Interviewer: The target is a protein of peptidase inhibitor family I36, from Actinomycetes.

Target sequence: MTAGLLASGGILAGAGAAQATPRHPAAASSQPTPPSTAPSCAVGEFCLWGDENYSGTAQNYDLRTANPGDCIPLPDGFAAHSFGNRMSRDVTIYQGPDCSTEGDFTTYPGGGTYVPQAPFVVRAVKIWE

Starting minibinder sequence: QSEMEREMEFFEEIMEKGLKIYEETGSLEEVLEMIRKETGNPLLAKAYFQNFKAMLARLKKQQ

In silico complex, binder last:
């Protein structure tokens, strides 16, 4: 029915990328380069890594970028294998990218809990009130 | 050293202690009780116990 409207979106082809890298995370001073040995996770953040042992590509969330109660799907193609909760809030990790409880999920308290091997591959998180 | 490193080491110590207990006793209940004592936090203990069970499952698949 709506078949004809599938986004002949060549615009979507340039999606997100008026210049491909609009405000690339390399926005200078807003991107502190982590030292080397210790993984970078600031107080107040929930941090996830694509590899075990806090290694690989990182994703960091805080209350400036995430609202409590909202399901936060991790970026497409990214699955986390380690994480740390430096927020003062509980955080639930989910196997399902939509925060479904039909897959595995587990809640970790705030206060600096770190897990070097996630109990399942993580595709979404939810920060609690 | 840093608080972060201490917390990372704590997780690994708990998993190692749990594995020794399980190898000696076969009892998941004794592992959970150790985790409760060591963490002093019911939510963290529940979460760490899930981590322990996932680790056990990986080890069994590698047999």
């Amino acid at each position: 029915m709506t078949a004809g409207l599938l986004a002949s979106g060549g615009i979507l082809a340039g999606a997100g990328a008026a210049q491909a890298t609009p405000r690339h995370p390399a926005a200078a001073s807003s991107q502190p380069t982590p030292p080397s040995t210790a993984p970078s996770c600031a107080v107040g953040e929930f941090c996830l890594w694509g590899d075990e042992n806090y290694s690989g590509t990182a994703q960091n969330y805080d209350l400036r970028t995430a609202n409590p109660g909202d399901c936060i799907p991790l970026p497409d193609g990214f699955a986390a294998h380690s994480f740390g909760n430096r927020m003062s809030r509980d955080v639930t990790i989910y196997q399902g990218p939509d925060c479904s409880t039909e897959g595995d999920f587990t809640t970790y308290p705030g206060g600096g809990t770190y897990v070097p091997q996630a109990p399942f591959v993580v595709r979404a998180v939810k920060i609690w009130e | 050293q840093s608080e972060m490193e201490r917390e990372m080491e704590f997780f690994e110590e708990i998993m190692e202690k749990g594995l020794k207990i399980y190898e000696e006793t076969g009892s998941l209940e004794e592992v959970l009780e150790m985790i409760r004592k060591e963490t002093g936090n019911p939510l963290l203990a529940k979460a760490y116990f899930q981590n322990f069970k996932a680790m056990l499952a990986r080890l069994k698949k590698q047999q």

Designer: All the structures and outcomes here are computed predictions, and none has been tested by experiment.

Interviewer: Could you tell me whether E12Y improves the binder's affinity for the target?

Designer: Yes, predicted affinity improves. Glu12, in the binder's first helix, only grazes the target's Asn53 and Pro116. Tyrosine packs against the target's Pro32, Thr33, Pro34 and Pro116, and hydrogen bonds to Asn53 and the Thr33 backbone. Binder Gln50 also gains contact with target Thr106. Aromatic rings sit well against prolines, which may explain the gain. This candidate becomes the best design so far.

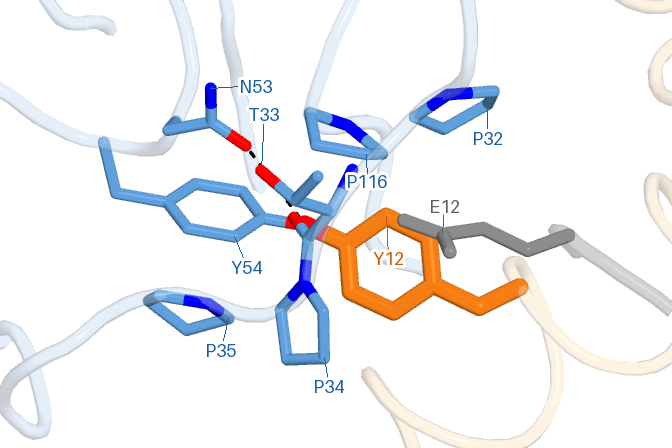
E12Y, with the old side chain gray, the new one orange and target residues blue, including Pro32, Thr33, Pro34, Asn53 and Pro116. Only one of the repeated predictions is pictured each time, with dashes for its possible hydrogen bonds; the text counts only contacts that most of the models share.

Interviewer: Would R58N make it bind any differently from the best design so far?

Designer: Yes, it is predicted to bind far more weakly. Arg58, in the binder's third helix, forms a salt bridge with target Glu52 and both touches and hydrogen bonds to target Gln117. Asparagine keeps none of this, probably because it is short and uncharged. Binder Met4 also loses contact with target Pro39. The arginine stays.

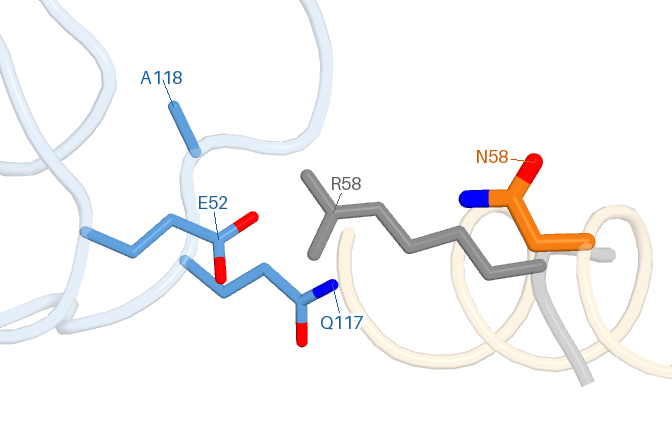
R58N beside the target's Glu52, Gln117 and Ala118.

Interviewer: Any binding penalty from L19I?

Designer: None is predicted, and no bonus either. Neither side chain makes lasting contact with the target from this spot in the first helix. Elsewhere, binder Asn51 picks up target Pro119 while binder Glu7 lets go of target Gly112. The replacement is not carried forward.

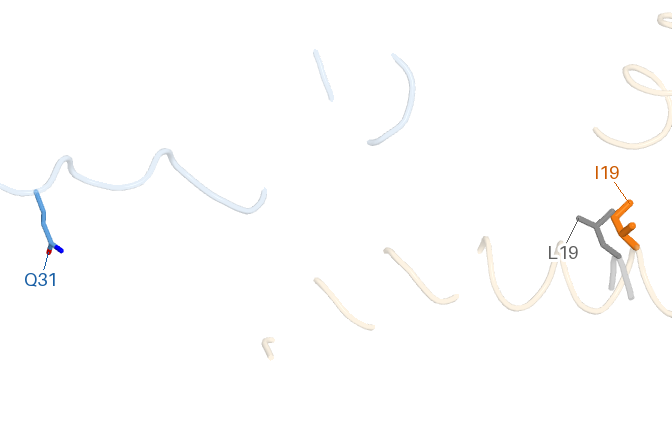
L19I with the target's Gln31.

Interviewer: Should I prioritize L43E when choosing which binders to make?

Designer: No, deprioritize it, as predicted binding falls sharply. Leu43, in the binder's third helix, rests against the target's Asp90, Thr107 and Pro109. Glutamate holds none of them, the binder shifts, and its Glu7 leaves target Tyr114. A charged group is probably a poor substitute for nonpolar packing here, especially near an aspartate.

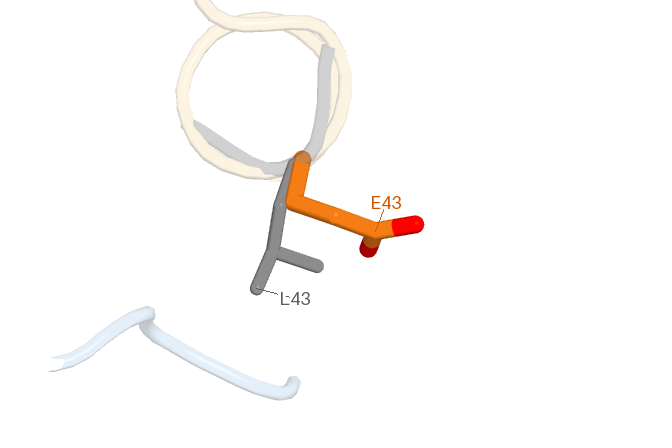
L43E, with the old binder laid onto the new pose and no target residue near enough to draw.

Interviewer: Pick a word for the E7G candidate's binding: stronger or weaker?

Designer: Stronger, by a large predicted margin. Glu7, in the binder's first helix, lies against the target's Gly112 and Tyr114, whereas glycine only brushes Tyr54 and Tyr114. Binder Met4, however, gains packing with the target's Ser40 and Trp49, and its backbone hydrogen bonds to Tyr54. Binder Met8 gives up the target's Pro39 and Tyr114. Glycine usually costs a helix some stability, but removing the side chain may let this one settle closer to the target. E7G joins E12Y in the best design so far.

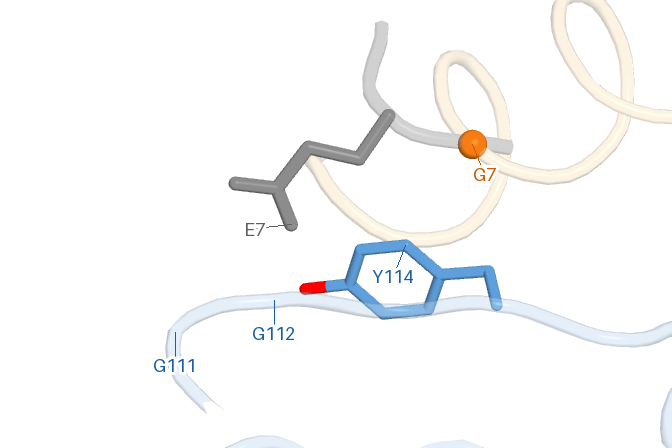
E7G beside the target's Gly111, Gly112 and Tyr114.

Interviewer: Is binding gained or reduced with A47W?

Designer: Greatly reduced, in the prediction. Ala47, in the binder's third helix, sets its methyl group against target Tyr108. With tryptophan, the binder cannot be placed reliably, so there are no new contacts to interpret. The likely trouble is a bulky ring in a space that fits alanine.

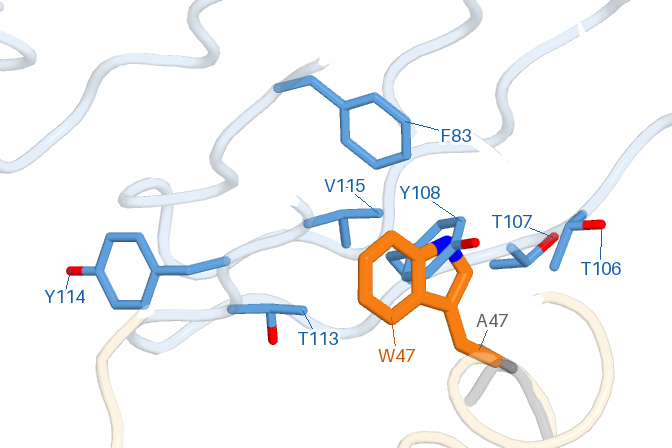
A47W laid onto the earlier design's pose, among target residues including Thr106, Tyr108 and Val115.

Interviewer: Can you tell me whether E3G improves affinity?

Designer: No, computed affinity drops. Glu3, early in the binder's first helix, leans on target Tyr114, and glycine loses that contact. Binder Met4 also loses target Ser40 and its backbone hydrogen bond to target Tyr54, while binder Met8 leaves target Asn53. This glutamate seems to help seat the end of the helix, so it stays.

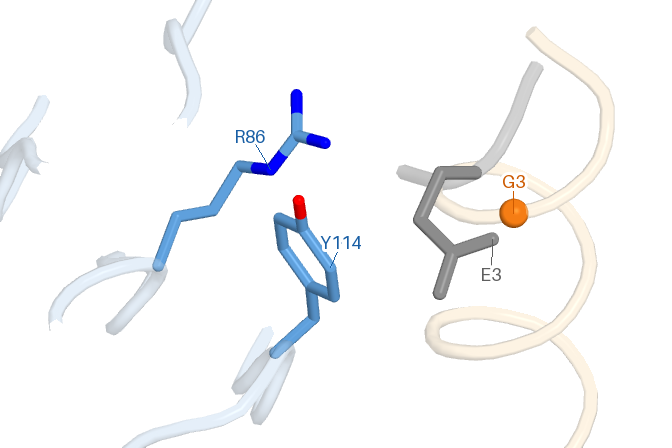
E3G with the target's Arg86 and Tyr114.

Interviewer: Would M8I bind any differently from the best design so far?

Designer: Yes, more weakly, as modelled. Met8, in the binder's first helix, touches the target's Asn53, Tyr54 and Pro116. Isoleucine keeps Tyr54 and Pro116 but misses Asn53, and binder Met4 again loses target Ser40 and the hydrogen bond to target Tyr54. A shorter, branched side chain may follow this surface less well than flexible methionine.

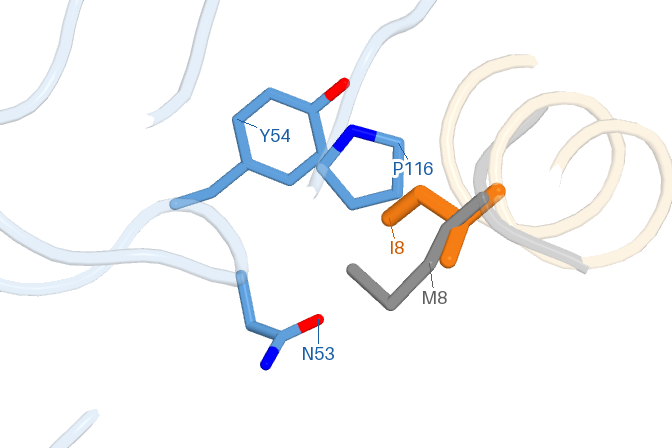
M8I beside the target's Asn53, Tyr54 and Pro116.

Interviewer: Any penalty from M8Y at the same position?

Designer: Yes, a heavy predicted penalty. Methionine lies along the target's Asn53, Tyr54 and Pro116, but the tyrosine candidate has no trustworthy bound arrangement. Taken with isoleucine, this suggests that the site needs a slender, bendable chain and accommodates branches and rings poorly.

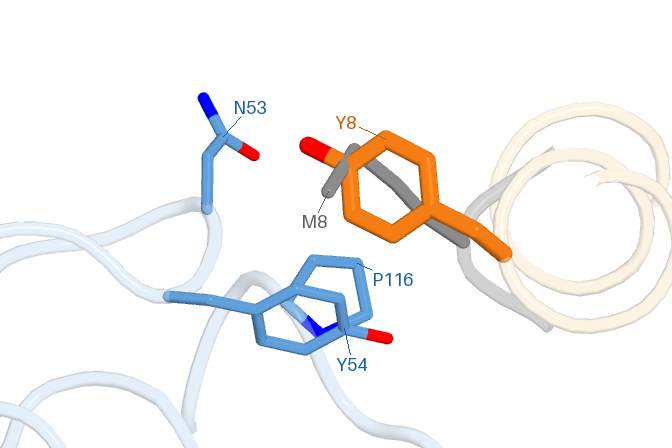
M8Y superimposed on the earlier design's pose, with the target's Asn53, Tyr54 and Pro116.

Interviewer: Does F11Q deserve priority among the binders to make?

Designer: No, expected binding falls steeply. Phe11, in the binder's first helix, covers the target's Val115, Pro116 and Gln117. With glutamine, it is uncertain where the binder sits. A polar amide presumably cannot replace a broad nonpolar face against valine and proline.

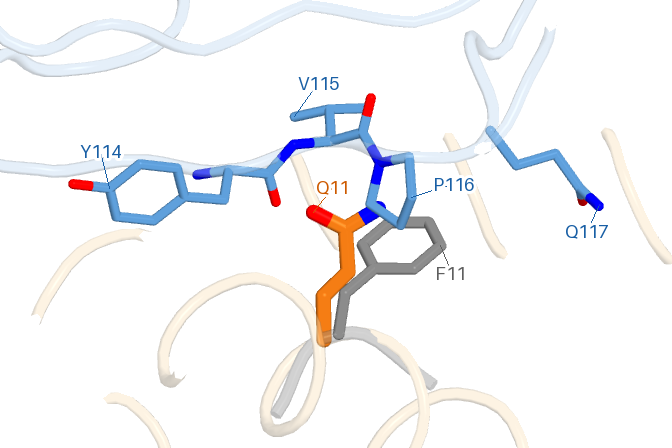
F11Q laid onto the earlier design's pose, with the target's Tyr114, Val115, Pro116 and Gln117.

Interviewer: Stronger or weaker with A47V?

Designer: Much weaker, by prediction. Valine keeps alanine's contact with target Tyr108 and adds target Pro109, and binder Leu44 gains target Thr113. But binder Tyr48 comes off target Tyr108, and binder Met4 loses the target's Pro39 and Ser40. As with tryptophan, the extra bulk may interfere with the wider fit, so a new local contact need not be a net gain.

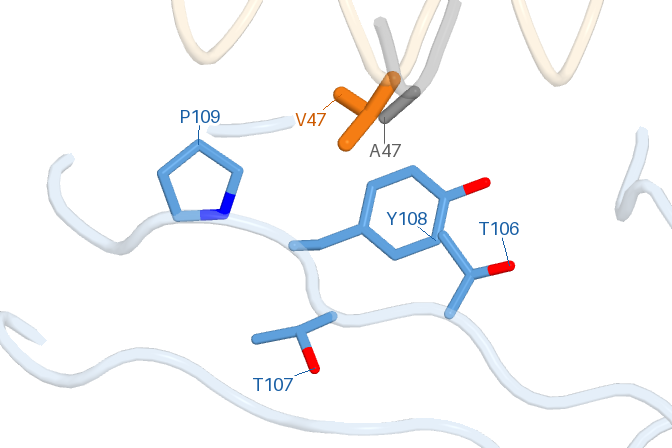
A47V beside the target's Thr106, Thr107, Tyr108 and Pro109.

Interviewer: Does G7N gain binding or reduce it?

Designer: It reduces predicted binding. Binder Gly7 scarcely meets the target's Tyr54 and Tyr114. Asparagine does pack against Tyr114, but the hydrogen bond from the binder's Met4 backbone to target Tyr54 disappears. That bond is also absent with glutamate here, which supports the idea that these side chains hold the helix away.

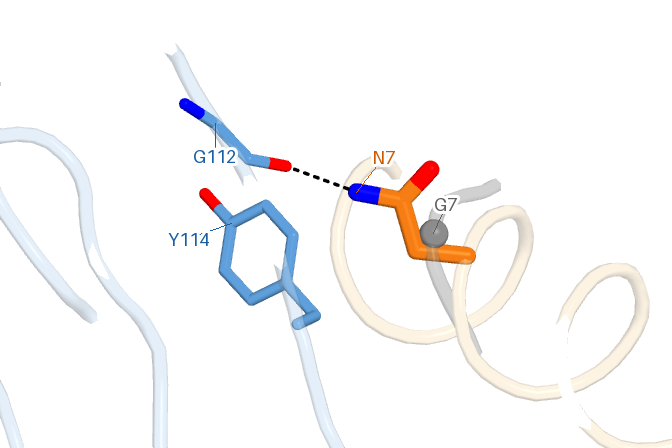
G7N with the target's Gly112 and Tyr114.

Interviewer: I'd like to know whether L43H improves affinity.

Designer: No, modelled affinity drops a long way. Histidine touches target Pro109 just as leucine does, yet binder Tyr48 loses its packing with target Tyr108, and binder Arg58 loses its salt bridge to target Glu52. The local contact doesn't explain the drop, though the flatter, more polar side chain may alter how the third helix lies.

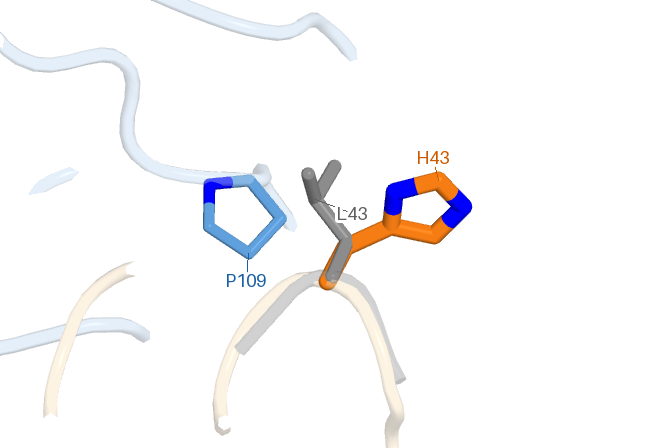
L43H and the target's Pro109, with the old binder laid onto the new pose.

Interviewer: Would A47P change binding relative to the best design so far?

Designer: Yes, it is expected to be far weaker. Proline retains alanine's contact with target Tyr108, but the binder shifts, its Met4 leaving target Ser40 and its Gln50 leaving target Thr106. Proline adds bulk and lacks the backbone hydrogen that helices use for bonding, so it may distort this segment. Alanine stays.

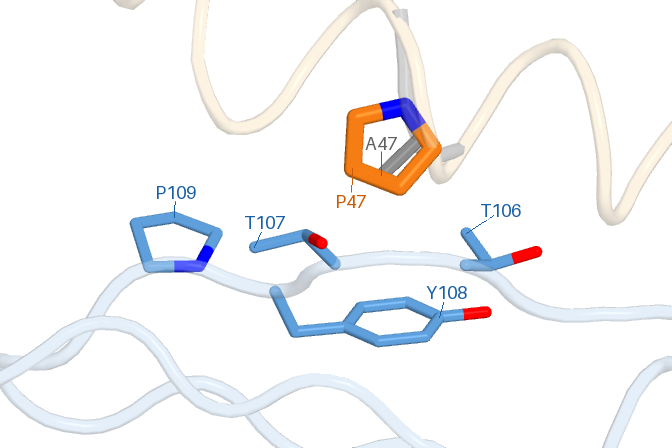
A47P and the target's Thr106 through Pro109, with the old binder laid onto the new pose.

Interviewer: Is there a binding penalty from L44I?

Designer: Yes, a penalty is predicted. Leucine and isoleucine both meet target Pro109 from this position in the binder's third helix, while binder Met4 loses target Ser40. The contacts say little about why, although branching next to the backbone generally suits a helix less well.

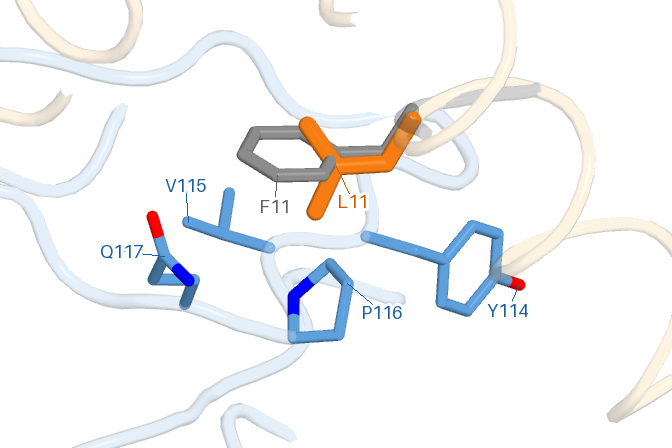
F11L laid onto the earlier design's pose, with the target's Tyr114, Val115, Pro116 and Gln117.

Interviewer: Before we settle that position, should I prioritize F11L?

Designer: No, predicted binding falls a great deal. Leucine is nonpolar like binder Phe11, which spans the target's Val115, Pro116 and Gln117, yet this candidate has no dependable placement. Together with glutamine, that suggests the ring's size and flat shape matter as well as its hydrophobicity. The binder keeps both Phe11 and Leu44.

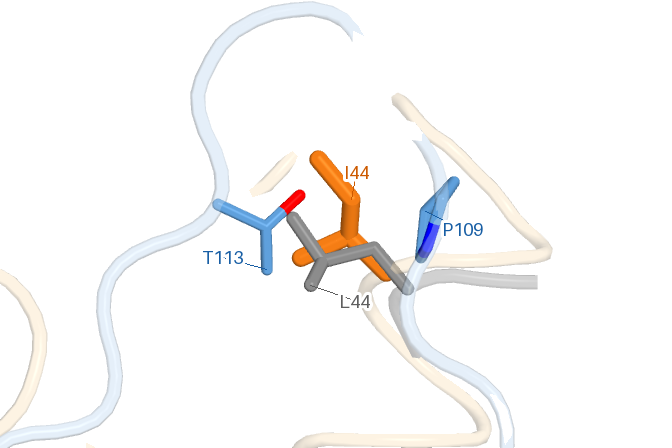
L44I beside the target's Pro109 and Thr113.

Interviewer: Which word fits binding with N51D: stronger or weaker?

Designer: Neither, as it is predicted to be about equal. Asn51, in the binder's third helix, hydrogen bonds to the target's Tyr108 and Gln117 backbone and touches Pro119. Aspartate loses the backbone bond, keeps the rest and adds packing with Tyr108. Binder Gln50 trades packing for a hydrogen bond with target Thr106, and binder Tyr48 leaves target Tyr108. These changes seem to cancel, and asparagine stays.

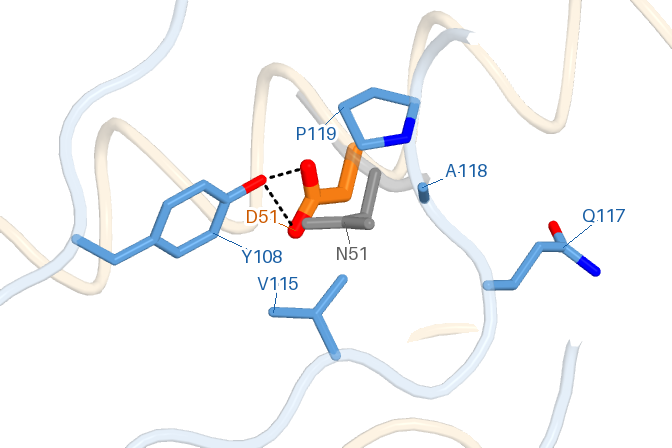
N51D among target residues including Tyr108, Gln117 and Pro119.

Interviewer: Is binding gained or reduced with L43P?

Designer: Severely reduced, as computed. Leucine's contact with target Pro109 is gone, and the binder takes a different position, with the proline against target Trp128. Proline may disturb the helix and, like glutamate and histidine, seems unable to reproduce leucine's fit.

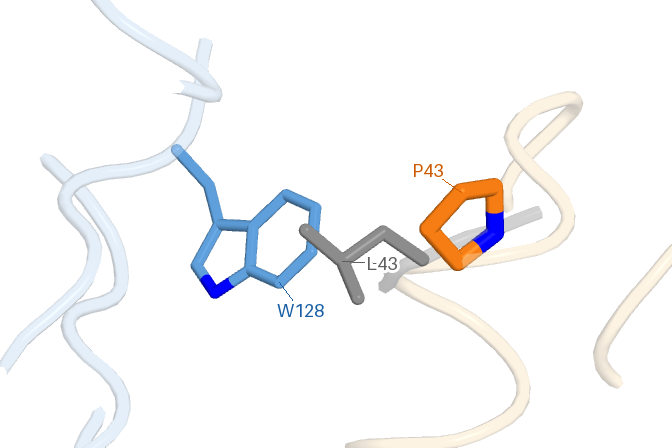
L43P and the target's Trp128, with the old binder laid onto the new pose.

Interviewer: Could you say whether Y12F improves affinity?

Designer: No, predicted affinity is steady. Binder Tyr12 now hydrogen bonds to target Asn53 and rests on target Pro116. Phenylalanine lacks the hydroxyl for that bond, but keeps Pro116 and adds target Gln117. The ring therefore seems to be the main advantage over the original glutamate. Tyrosine stays.

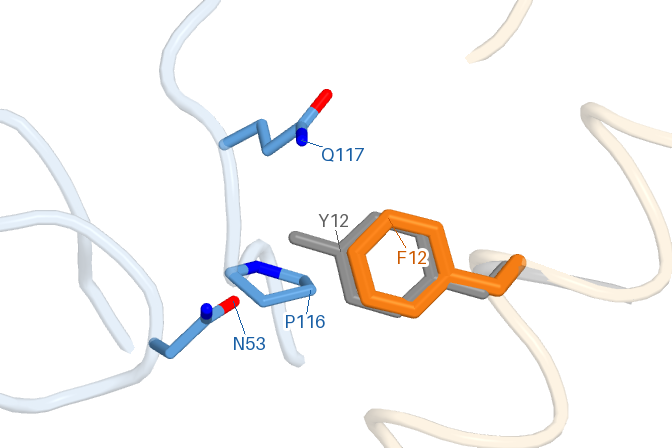
Y12F beside the target's Asn53, Pro116 and Gln117.

Interviewer: Which design is best overall?

Designer: The one carrying E7G and E12Y. It is predicted to bind far better than the starting design, and its interface is modelled with confidence.

Final sequence: QSEMERGMEFFYEIMEKGLKIYEETGSLEEVLEMIRKETGNPLLAKAYFQNFKAMLARLKKQQ

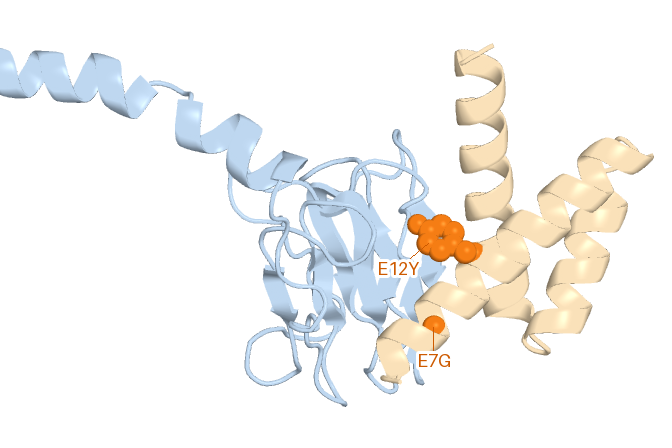
The whole final complex, with the target pale blue, the binder pale orange and the side chains that differ from the start as orange spheres.

Interviewer: What does this target want from a binder?

Designer: In the binder's first helix, the predictions favor glycine at position 7, which appears to let Met4 settle against the target's Ser40, Trp49 and Tyr54. They also favor keeping binder Glu3 against target Tyr114, and surrounding target Pro116 with a flexible methionine at 8, phenylalanine at 11 and tyrosine or phenylalanine at 12.

In the third helix, they favor leucines at 43 and 44 against target Pro109, a small alanine at 47 against target Tyr108, asparagine or aspartate at 51 to hydrogen bond with that tyrosine, and arginine at 58 to pair with target Glu52.

They argue against adding bulk at binder positions 7 or 47, placing proline at 43 or 47, making 43 polar, or giving up Glu3, the Phe11 ring or the Arg58 salt bridge. Even conservative replacements such as M8I and L44I lower predicted binding, so side chain shape appears to matter alongside hydrophobicity.